# Reshaping a nanobody against a Nocardiopsis DUF6247 protein

The target was a DUF6247 family protein from Nocardiopsis.

Target sequence: MGEPLFDEPGRALIEQPPPNVAALRAAVAQIAPSRLPEFHSHLAEATTNAESTGSLAPIRAFTHHWSTVVAITRFPERESRLRELEAVVDSGSPDSRAAIKEIQALLAQAETDAGL

Starting nanobody, numbered sequentially: QVQLQESGGGLVQAGGSLRLSCAASGSGSSHTFMGWYRQAPGKQRELLASITKRGRTLYADSVKDRFTISRDNAKNTVYLQINSLKPEDTAVYYCNSLIFSPEHPAAEYWGQGTQVTVSS

Folding the sequences together gives this model.
Amino acid sequence: MGEPLFDEPGRALIEQPPPNVAALRAAVAQIAPSRLPEFHSHLAEATTNAESTGSLAPIRAFTHHWSTVVAITRFPERESRLRELEAVVDSGSPDSRAAIKEIQALLAQAETDAGL
Amino acid sequence: QVQLQESGGGLVQAGGSLRLSCAASGSGSSHTFMGWYRQAPGKQRELLASITKRGRTLYADSVKDRFTISRDNAKNTVYLQINSLKPEDTAVYYCNSLIFSPEHPAAEYWGQGTQVTVSS
């Protein structure tokens, strides 16, 4: 069996943070600071929706999403592979069906790695 | 956060047609890939058709002669025209979106599903 893309020790930029807003913000600030504007905008939306509905479900969806983002981004080779696959799909390549399946598998693995 | 809302399902006679709609809302300006899936009871969810934001389409072999996917970018809506329906097309039909951007790694969103029931 070949090496998994992200099985190598020491290749993670950080350990996976717990799925709470503060820990995720710190992780994003450390490994992907350019994503902080999106993080803050998404958080504001989730907070507004939680208040409107009287439910924490929008906050839980927010932390689920950003936990997955960090699980991908903390491994630079995983991030790089995902961008390659996105380009295949966006171009309309004959390989798009296979690329879509691999993107979905990487996202599912990231959720598993994040304990989701 | 993207939200996907399907509509257009229902009960239809074999040989009939339906047009399913999927309206996308929320943040996420790059719906690079949108697709339609279906899941019959006890079966795995299967990809039926997909469309990129440039309009490039893919179809499963089982439906390529009967289903047509299209996209209205101004309305952030994707459609699935499903023709010559057969009882085996009975399933919950789901809209899916993959979002790609430099600011946002690939993320996957699903709608709640819309039931299509084809009577013989």

All structures and binding effects here were computed, not measured.

## The CDR loops

The first mutant had tyrosine in place of Arg56 and phenylalanine in place of Pro105. Arg56 had touched target Ser91 and Gly92, hydrogen-bonding to the serine's backbone, while Pro105 lay against target Val69. Predicted binding improved, and both replacements were kept. Tyr56 held the same neighbours without the hydrogen bond, and Phe105 additionally reached target Ile72. Covering more nonpolar surface may have helped, though neither replacement was tested alone.

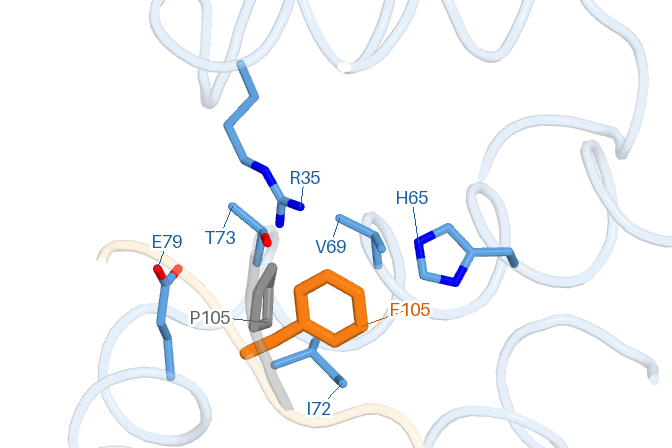
Phenylalanine (orange) in place of Pro105 (gray), with target residues including Val69 and Ile72 in blue. Dashes in these pictures mark polar contacts in a single prediction; the text follows the consensus of the predictions, so the two can differ.

Next came isoleucine in place of Phe33, whose ring had rested on target Val89 and Ile100. Computed binding tightened, and isoleucine was carried forward. It touched only Val89, but binder Thr32 and Tyr56 gained contacts with target Glu86 and Asp90, respectively. A smaller side chain perhaps let the surrounding loops settle closer.

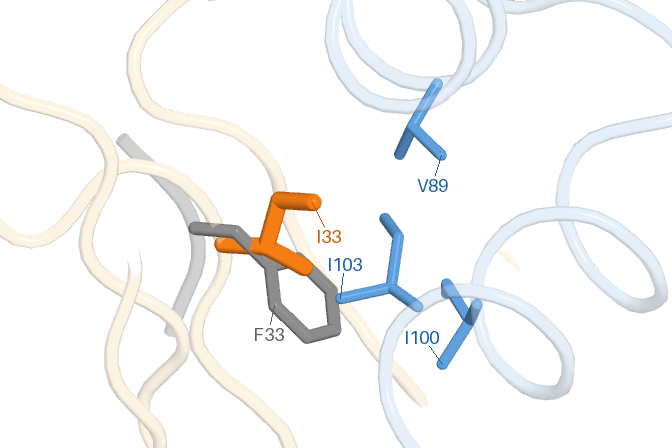
Isoleucine in place of Phe33, with target Val89, Ile100 and Ile103.

The following mutant combined asparagine in place of Leu58, which lay against target Ser96 and Arg97, with glycine in place of His104, then without a steady partner. Predicted affinity rose, and both were retained. Asn58 kept leucine's contacts, Gly104 only grazed the target, and Phe105 gained a backbone hydrogen bond with target Arg35. Asparagine may have suited its polar neighbours, or glycine may have freed the loop to adjust.

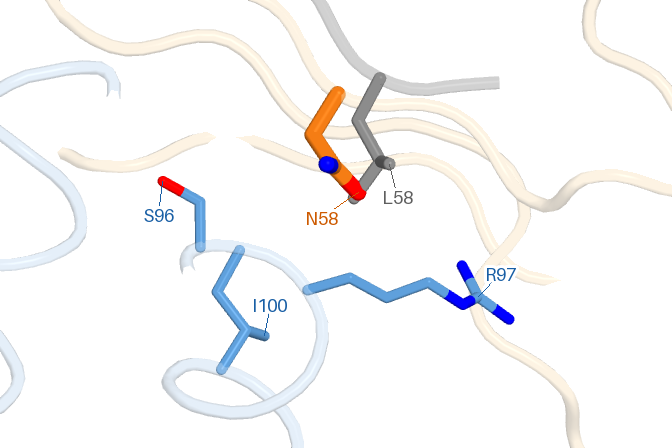
Asparagine in place of Leu58, with target Ser96 and Arg97.

## Around target Val89, Ile100 and Ile103

Arginine was tried in place of Ser50, which had just brushed target Ile100. Modelled binding deteriorated sharply against the best design so far, and the mutant was dropped. No reliable complex emerged, possibly because a long, charged side chain could not fit beside that nonpolar residue.

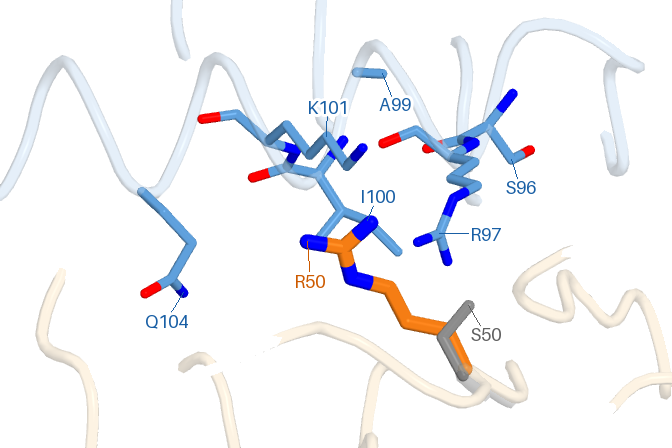
Arginine in place of Ser50, overlaid on the earlier pose, with target Arg97 and Ile100.

Leucine in place of Ile33 came with glycine in place of Leu98. The old residues had touched target Val89 and Ile103, respectively. Computed binding was far weaker, and neither replacement was kept. The binder could not be placed with confidence. Deleting the Leu98 side chain plausibly left a cavity, although the change at 33 could also have contributed.

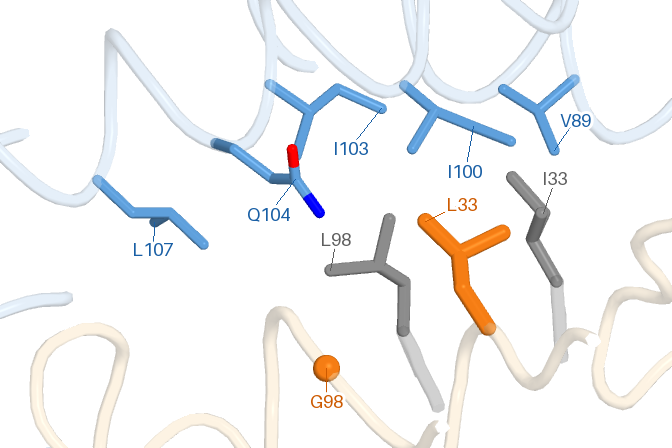
Leucine in place of Ile33 and glycine in place of Leu98, with target Val89 and Ile103.

Another mutant carried phenylalanine in place of Tyr56, aspartate in place of Asn96 and tyrosine in place of Phe100. On the target, Tyr56 had covered Asp90 through Gly92, Asn96 had grazed Gln104, and Phe100 had contacted Leu82, Glu86 and Ile103. Predicted affinity fell steeply, and the set was discarded. The binder sat differently, with Asp96 forming a salt bridge to target Arg97 and Tyr100 a hydrogen bond to target Glu86. Attractive individual contacts apparently did not compensate for losing the earlier fit.

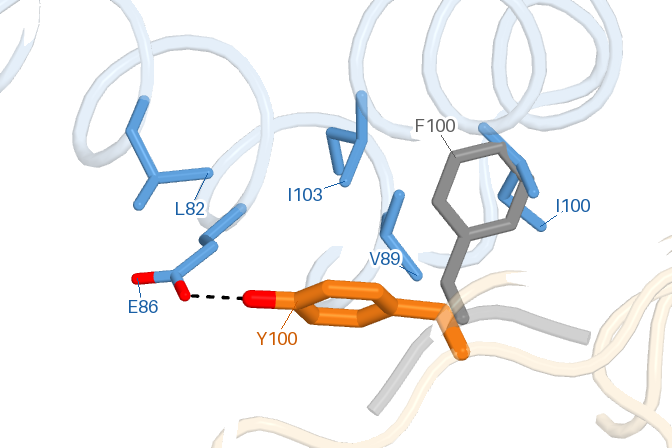
Tyrosine in place of Phe100, with the old binder overlaid on the new pose near target Glu86 and Ile103.

Leucine in place of Ile33, the partner of target Val89, returned alongside valine in place of Glu108. The glutamate had hydrogen-bonded to target Gln104 and touched target Leu107, while lying near the like-charged target Glu111. Predicted binding deteriorated, and the pair was set aside. Leu33 shifted to target Ile100, and Val108 only skimmed target His65 and Thr68. The lost contacts may have outweighed any relief from charge repulsion.

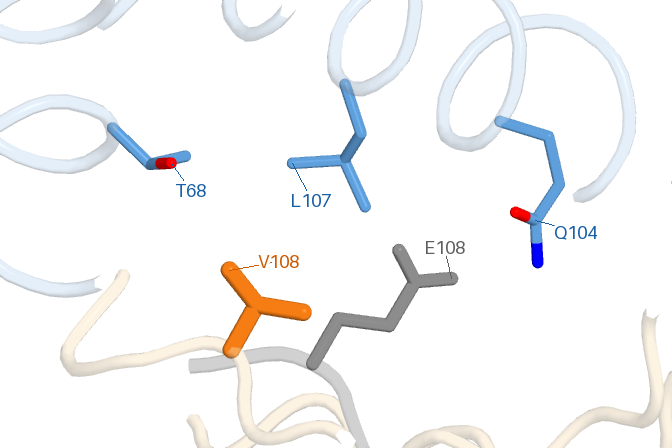
Valine in place of Glu108, with target Thr68, Gln104 and Leu107.

## CDR3 near target Arg35, and CDR1

The next mutant had tyrosine in place of Phe100 and threonine in place of Glu103. Phe100 had lain against target Leu82, Glu86 and Ile103. Glu103 had touched target Arg35, hydrogen-bonded to target Ser34 and made a backbone hydrogen bond with target Arg83. Computed binding weakened, so both originals stayed. Tyr100 retained only Glu86, and Thr103 only Arg35, now with a hydrogen bond. Either reduced nonpolar contact or poorer loop anchoring could explain this.

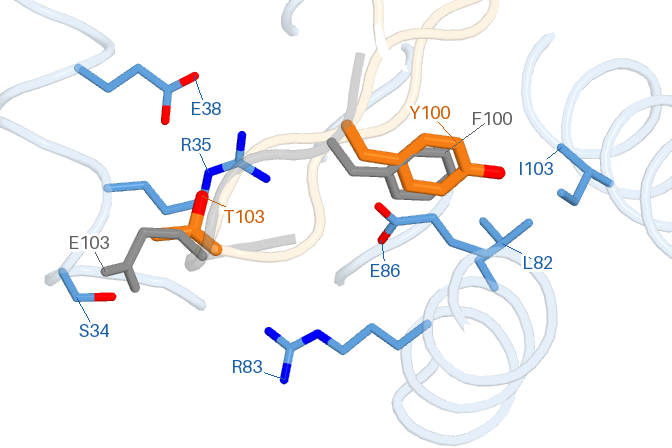
Threonine in place of Glu103 and tyrosine in place of Phe100, with target Ser34, Arg35 and Glu86.

Glutamine in place of His31, which had no steady partner, accompanied leucine in place of Phe105, which touched target Ile72 and Leu107 and made a backbone hydrogen bond with target Arg35. Predicted affinity held steady, and the pair was not adopted. Leu105 rested on target Arg35, His65 and Val69, suggesting that another hydrophobic residue could find substitute contacts here.

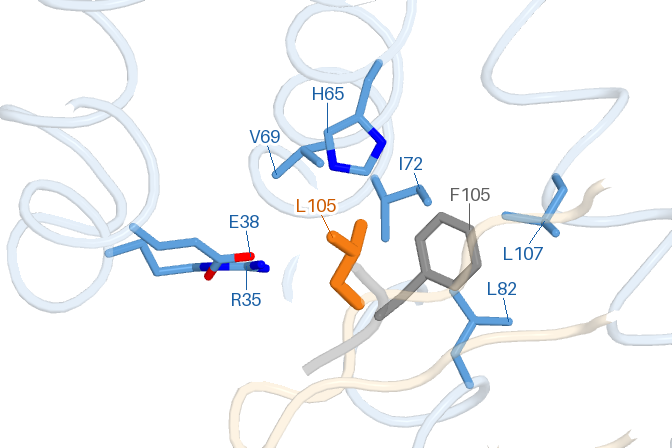
Leucine in place of Phe105, with target Arg35, His65, Val69 and Ile72.

Valine was then put in place of Ile33, beside target Val89. Modelled binding remained comparable, and the best design so far stood. Valine preserved that contact, although CDR2 lost some of its own, including a salt bridge from Arg54 to target Asp90. Both side chains branch at the beta carbon, which may explain their similar fit.

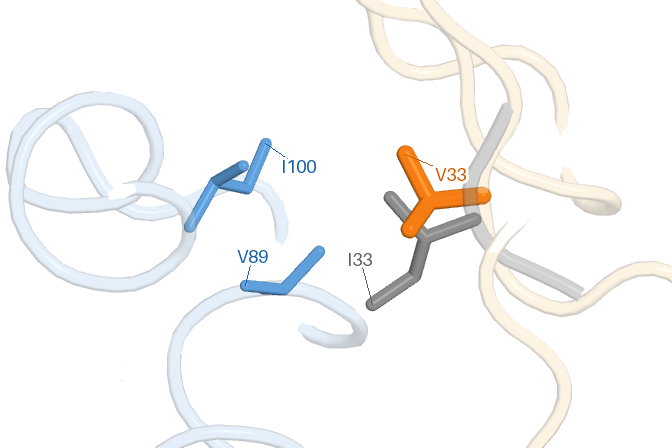
Valine in place of Ile33, with target Val89 and Ile100.

## CDR2 and CDR3

One mutant combined glycine in place of Asn58, aspartate in place of Phe100 and leucine in place of Ala106. On the target, Asn58 had contacted Ser96 and Arg97; Phe100 had covered Leu82, Glu86 and Ile103; and Ala106 had brushed Arg35, Glu38 and Val69. Computed binding was much weaker, and all three were dropped. No dependable pose was found. Aspartate would remove nonpolar surface and could repel Glu86, but its effect was not isolated.

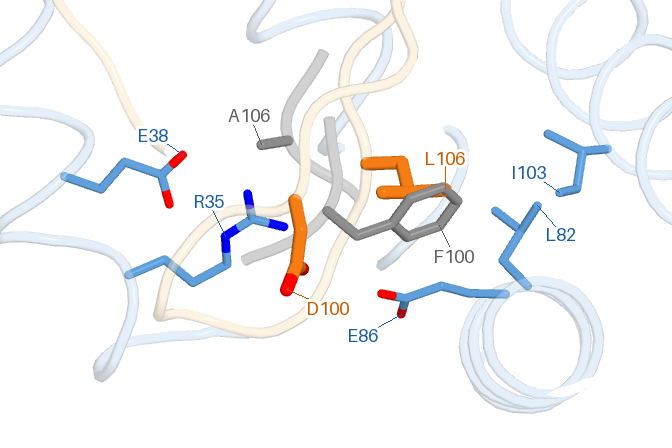
Leucine in place of Ala106 and aspartate in place of Phe100, overlaid on the earlier pose, with target Arg35, Glu86 and Ile103.

Tryptophan in place of Tyr56, which covered target Asp90 through Gly92, came with aspartate in place of Asn58, which touched target Ser96 and Arg97. Expected affinity stayed about level, and neither was retained. Trp56 hydrogen-bonded to the Asp90 backbone, while Asp58 kept the same neighbours without forming a salt bridge. This edge seemed to tolerate a larger ring and an added charge.

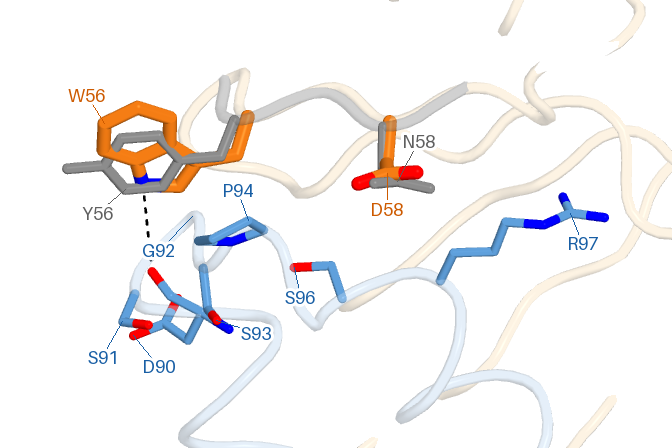
Tryptophan in place of Tyr56 and aspartate in place of Asn58, with target Asp90, Gly92 and Arg97.

Aspartate in place of Asn96, which only grazed target Gln104, was now tested alone. Predicted binding deteriorated severely, and asparagine stayed. The complex could not be modelled reliably. Because the two side chains are nearly identical in size, the likely cost was burying a charge or losing a hydrogen-bond donor. This replacement may also have hurt the earlier triple mutant containing it.

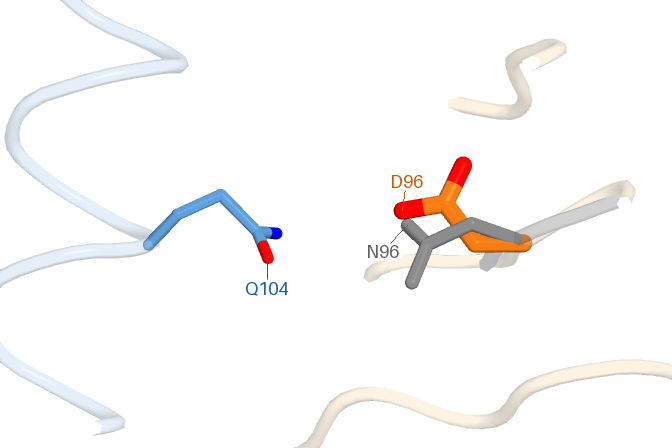
Aspartate in place of Asn96, overlaid on the earlier pose, with target Gln104.

## The rim of the interface

Leucine was put in place of His31, which lacked any lasting target contact. Computed binding was essentially unaltered, and leucine was not kept. It found no partner either, so its nonpolar surface presumably had nothing to cover.

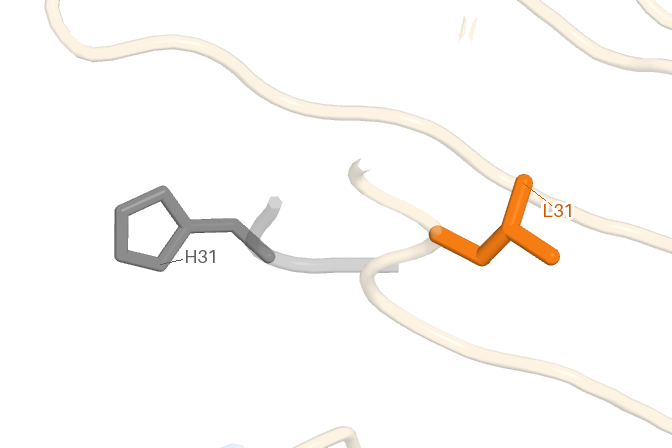
Leucine in place of His31, with the old binder overlaid on the new pose and no target residue close enough to draw.

Aspartate in place of Asn58, beside target Ser96 and Arg97, was paired with tryptophan in place of Pro102, which made a backbone hydrogen bond with target Arg83. Predicted affinity held steady, leaving the best design so far unchanged. Asp58 touched only Ser96. Trp102 preserved the hydrogen bond, probably because it did not depend on that side chain.

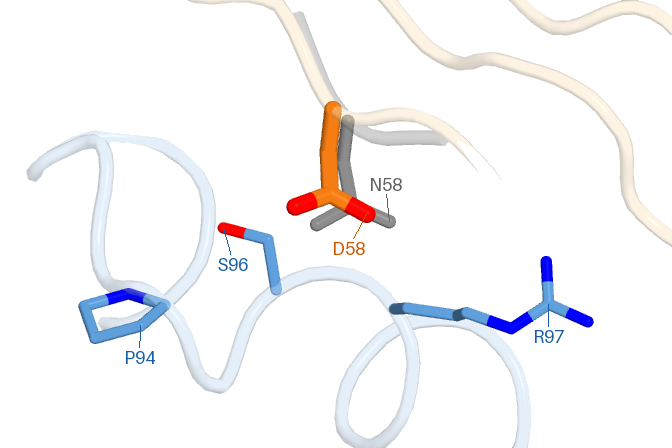
Aspartate in place of Asn58, with target Pro94, Ser96 and Arg97.

Then came lysine in place of His31, valine in place of Ile33 and valine in place of Ala106. His31 had lacked a partner, Ile33 had touched target Val89, and Ala106 had skimmed target Arg35, Glu38 and Val69. Modelled binding improved, and all three were carried forward. Lys31 formed a salt bridge with target Glu86, Val33 kept Val89, and Val106 additionally brushed target His42 and His65. Since Val33 alone had been neutral, the salt bridge or the fuller side chain at 106 seemed the likelier cause.

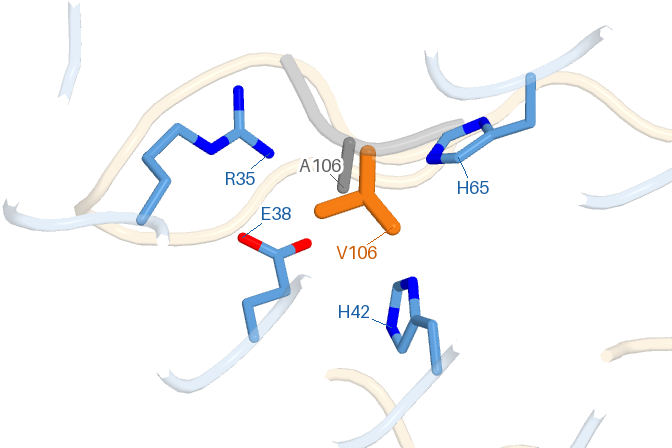
Valine in place of Ala106, with target Arg35, Glu38, His42 and His65.

That design received threonine in place of Glu103, which engaged target Ser34, Arg35 and Arg83, and serine in place of Ala107, which rested on target His65. Computed binding was about the same, and neither was adopted. Thr103 hydrogen-bonded to target Arg35 and Glu38, while Ser107 scarcely reached His65. Gains and losses may have balanced.

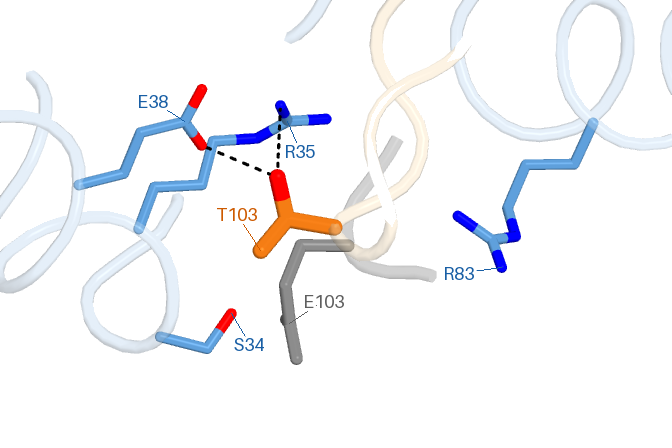
Threonine in place of Glu103, with target Ser34, Arg35, Glu38 and Arg83.

## The whole interface

The best design overall carried Lys31, Val33, Tyr56, Asn58, Gly104, Phe105 and Val106. Its interface was confidently modelled, and it was predicted to bind far better than the starting nanobody.

Final sequence: QVQLQESGGGLVQAGGSLRLSCAASGSGSSKTVMGWYRQAPGKQRELLASITKRGYTNYADSVKDRFTISRDNAKNTVYLQINSLKPEDTAVYYCNSLIFSPEGFVAEYWGQGTQVTVSS

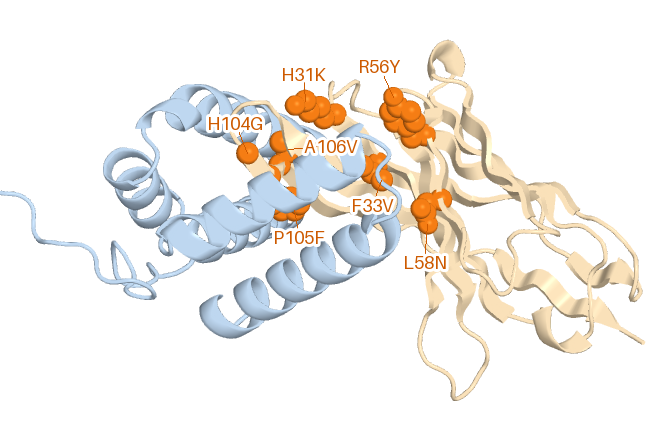
The final complex, with the target pale blue, the binder pale orange and side chains differing from the start as orange spheres.

The predictions favored a hydrophobic centre: isoleucine or valine at binder position 33 against target Val89, Leu98 and Phe100 against target Ile103, and a sizeable nonpolar residue at 105, finally beside target Leu82 and Leu107. Around it, they favored designs with an aromatic ring at 56 over target Ser91 and Gly92, a small polar residue at 58, glycine at 104 and lysine at 31 facing target Glu86. Hydrogen bonds from binder Tyr37 and Glu108 to target Gln104, and from binder Glu103 to target Ser34, supported that centre.

The predictions argued most clearly against arginine at binder position 50 and aspartate at 96, although the original residues there hardly touched the target. Leucine at 33, glycine at 98, tyrosine or aspartate at 100 and valine at 108 also looked worth avoiding, but were tested only in combinations.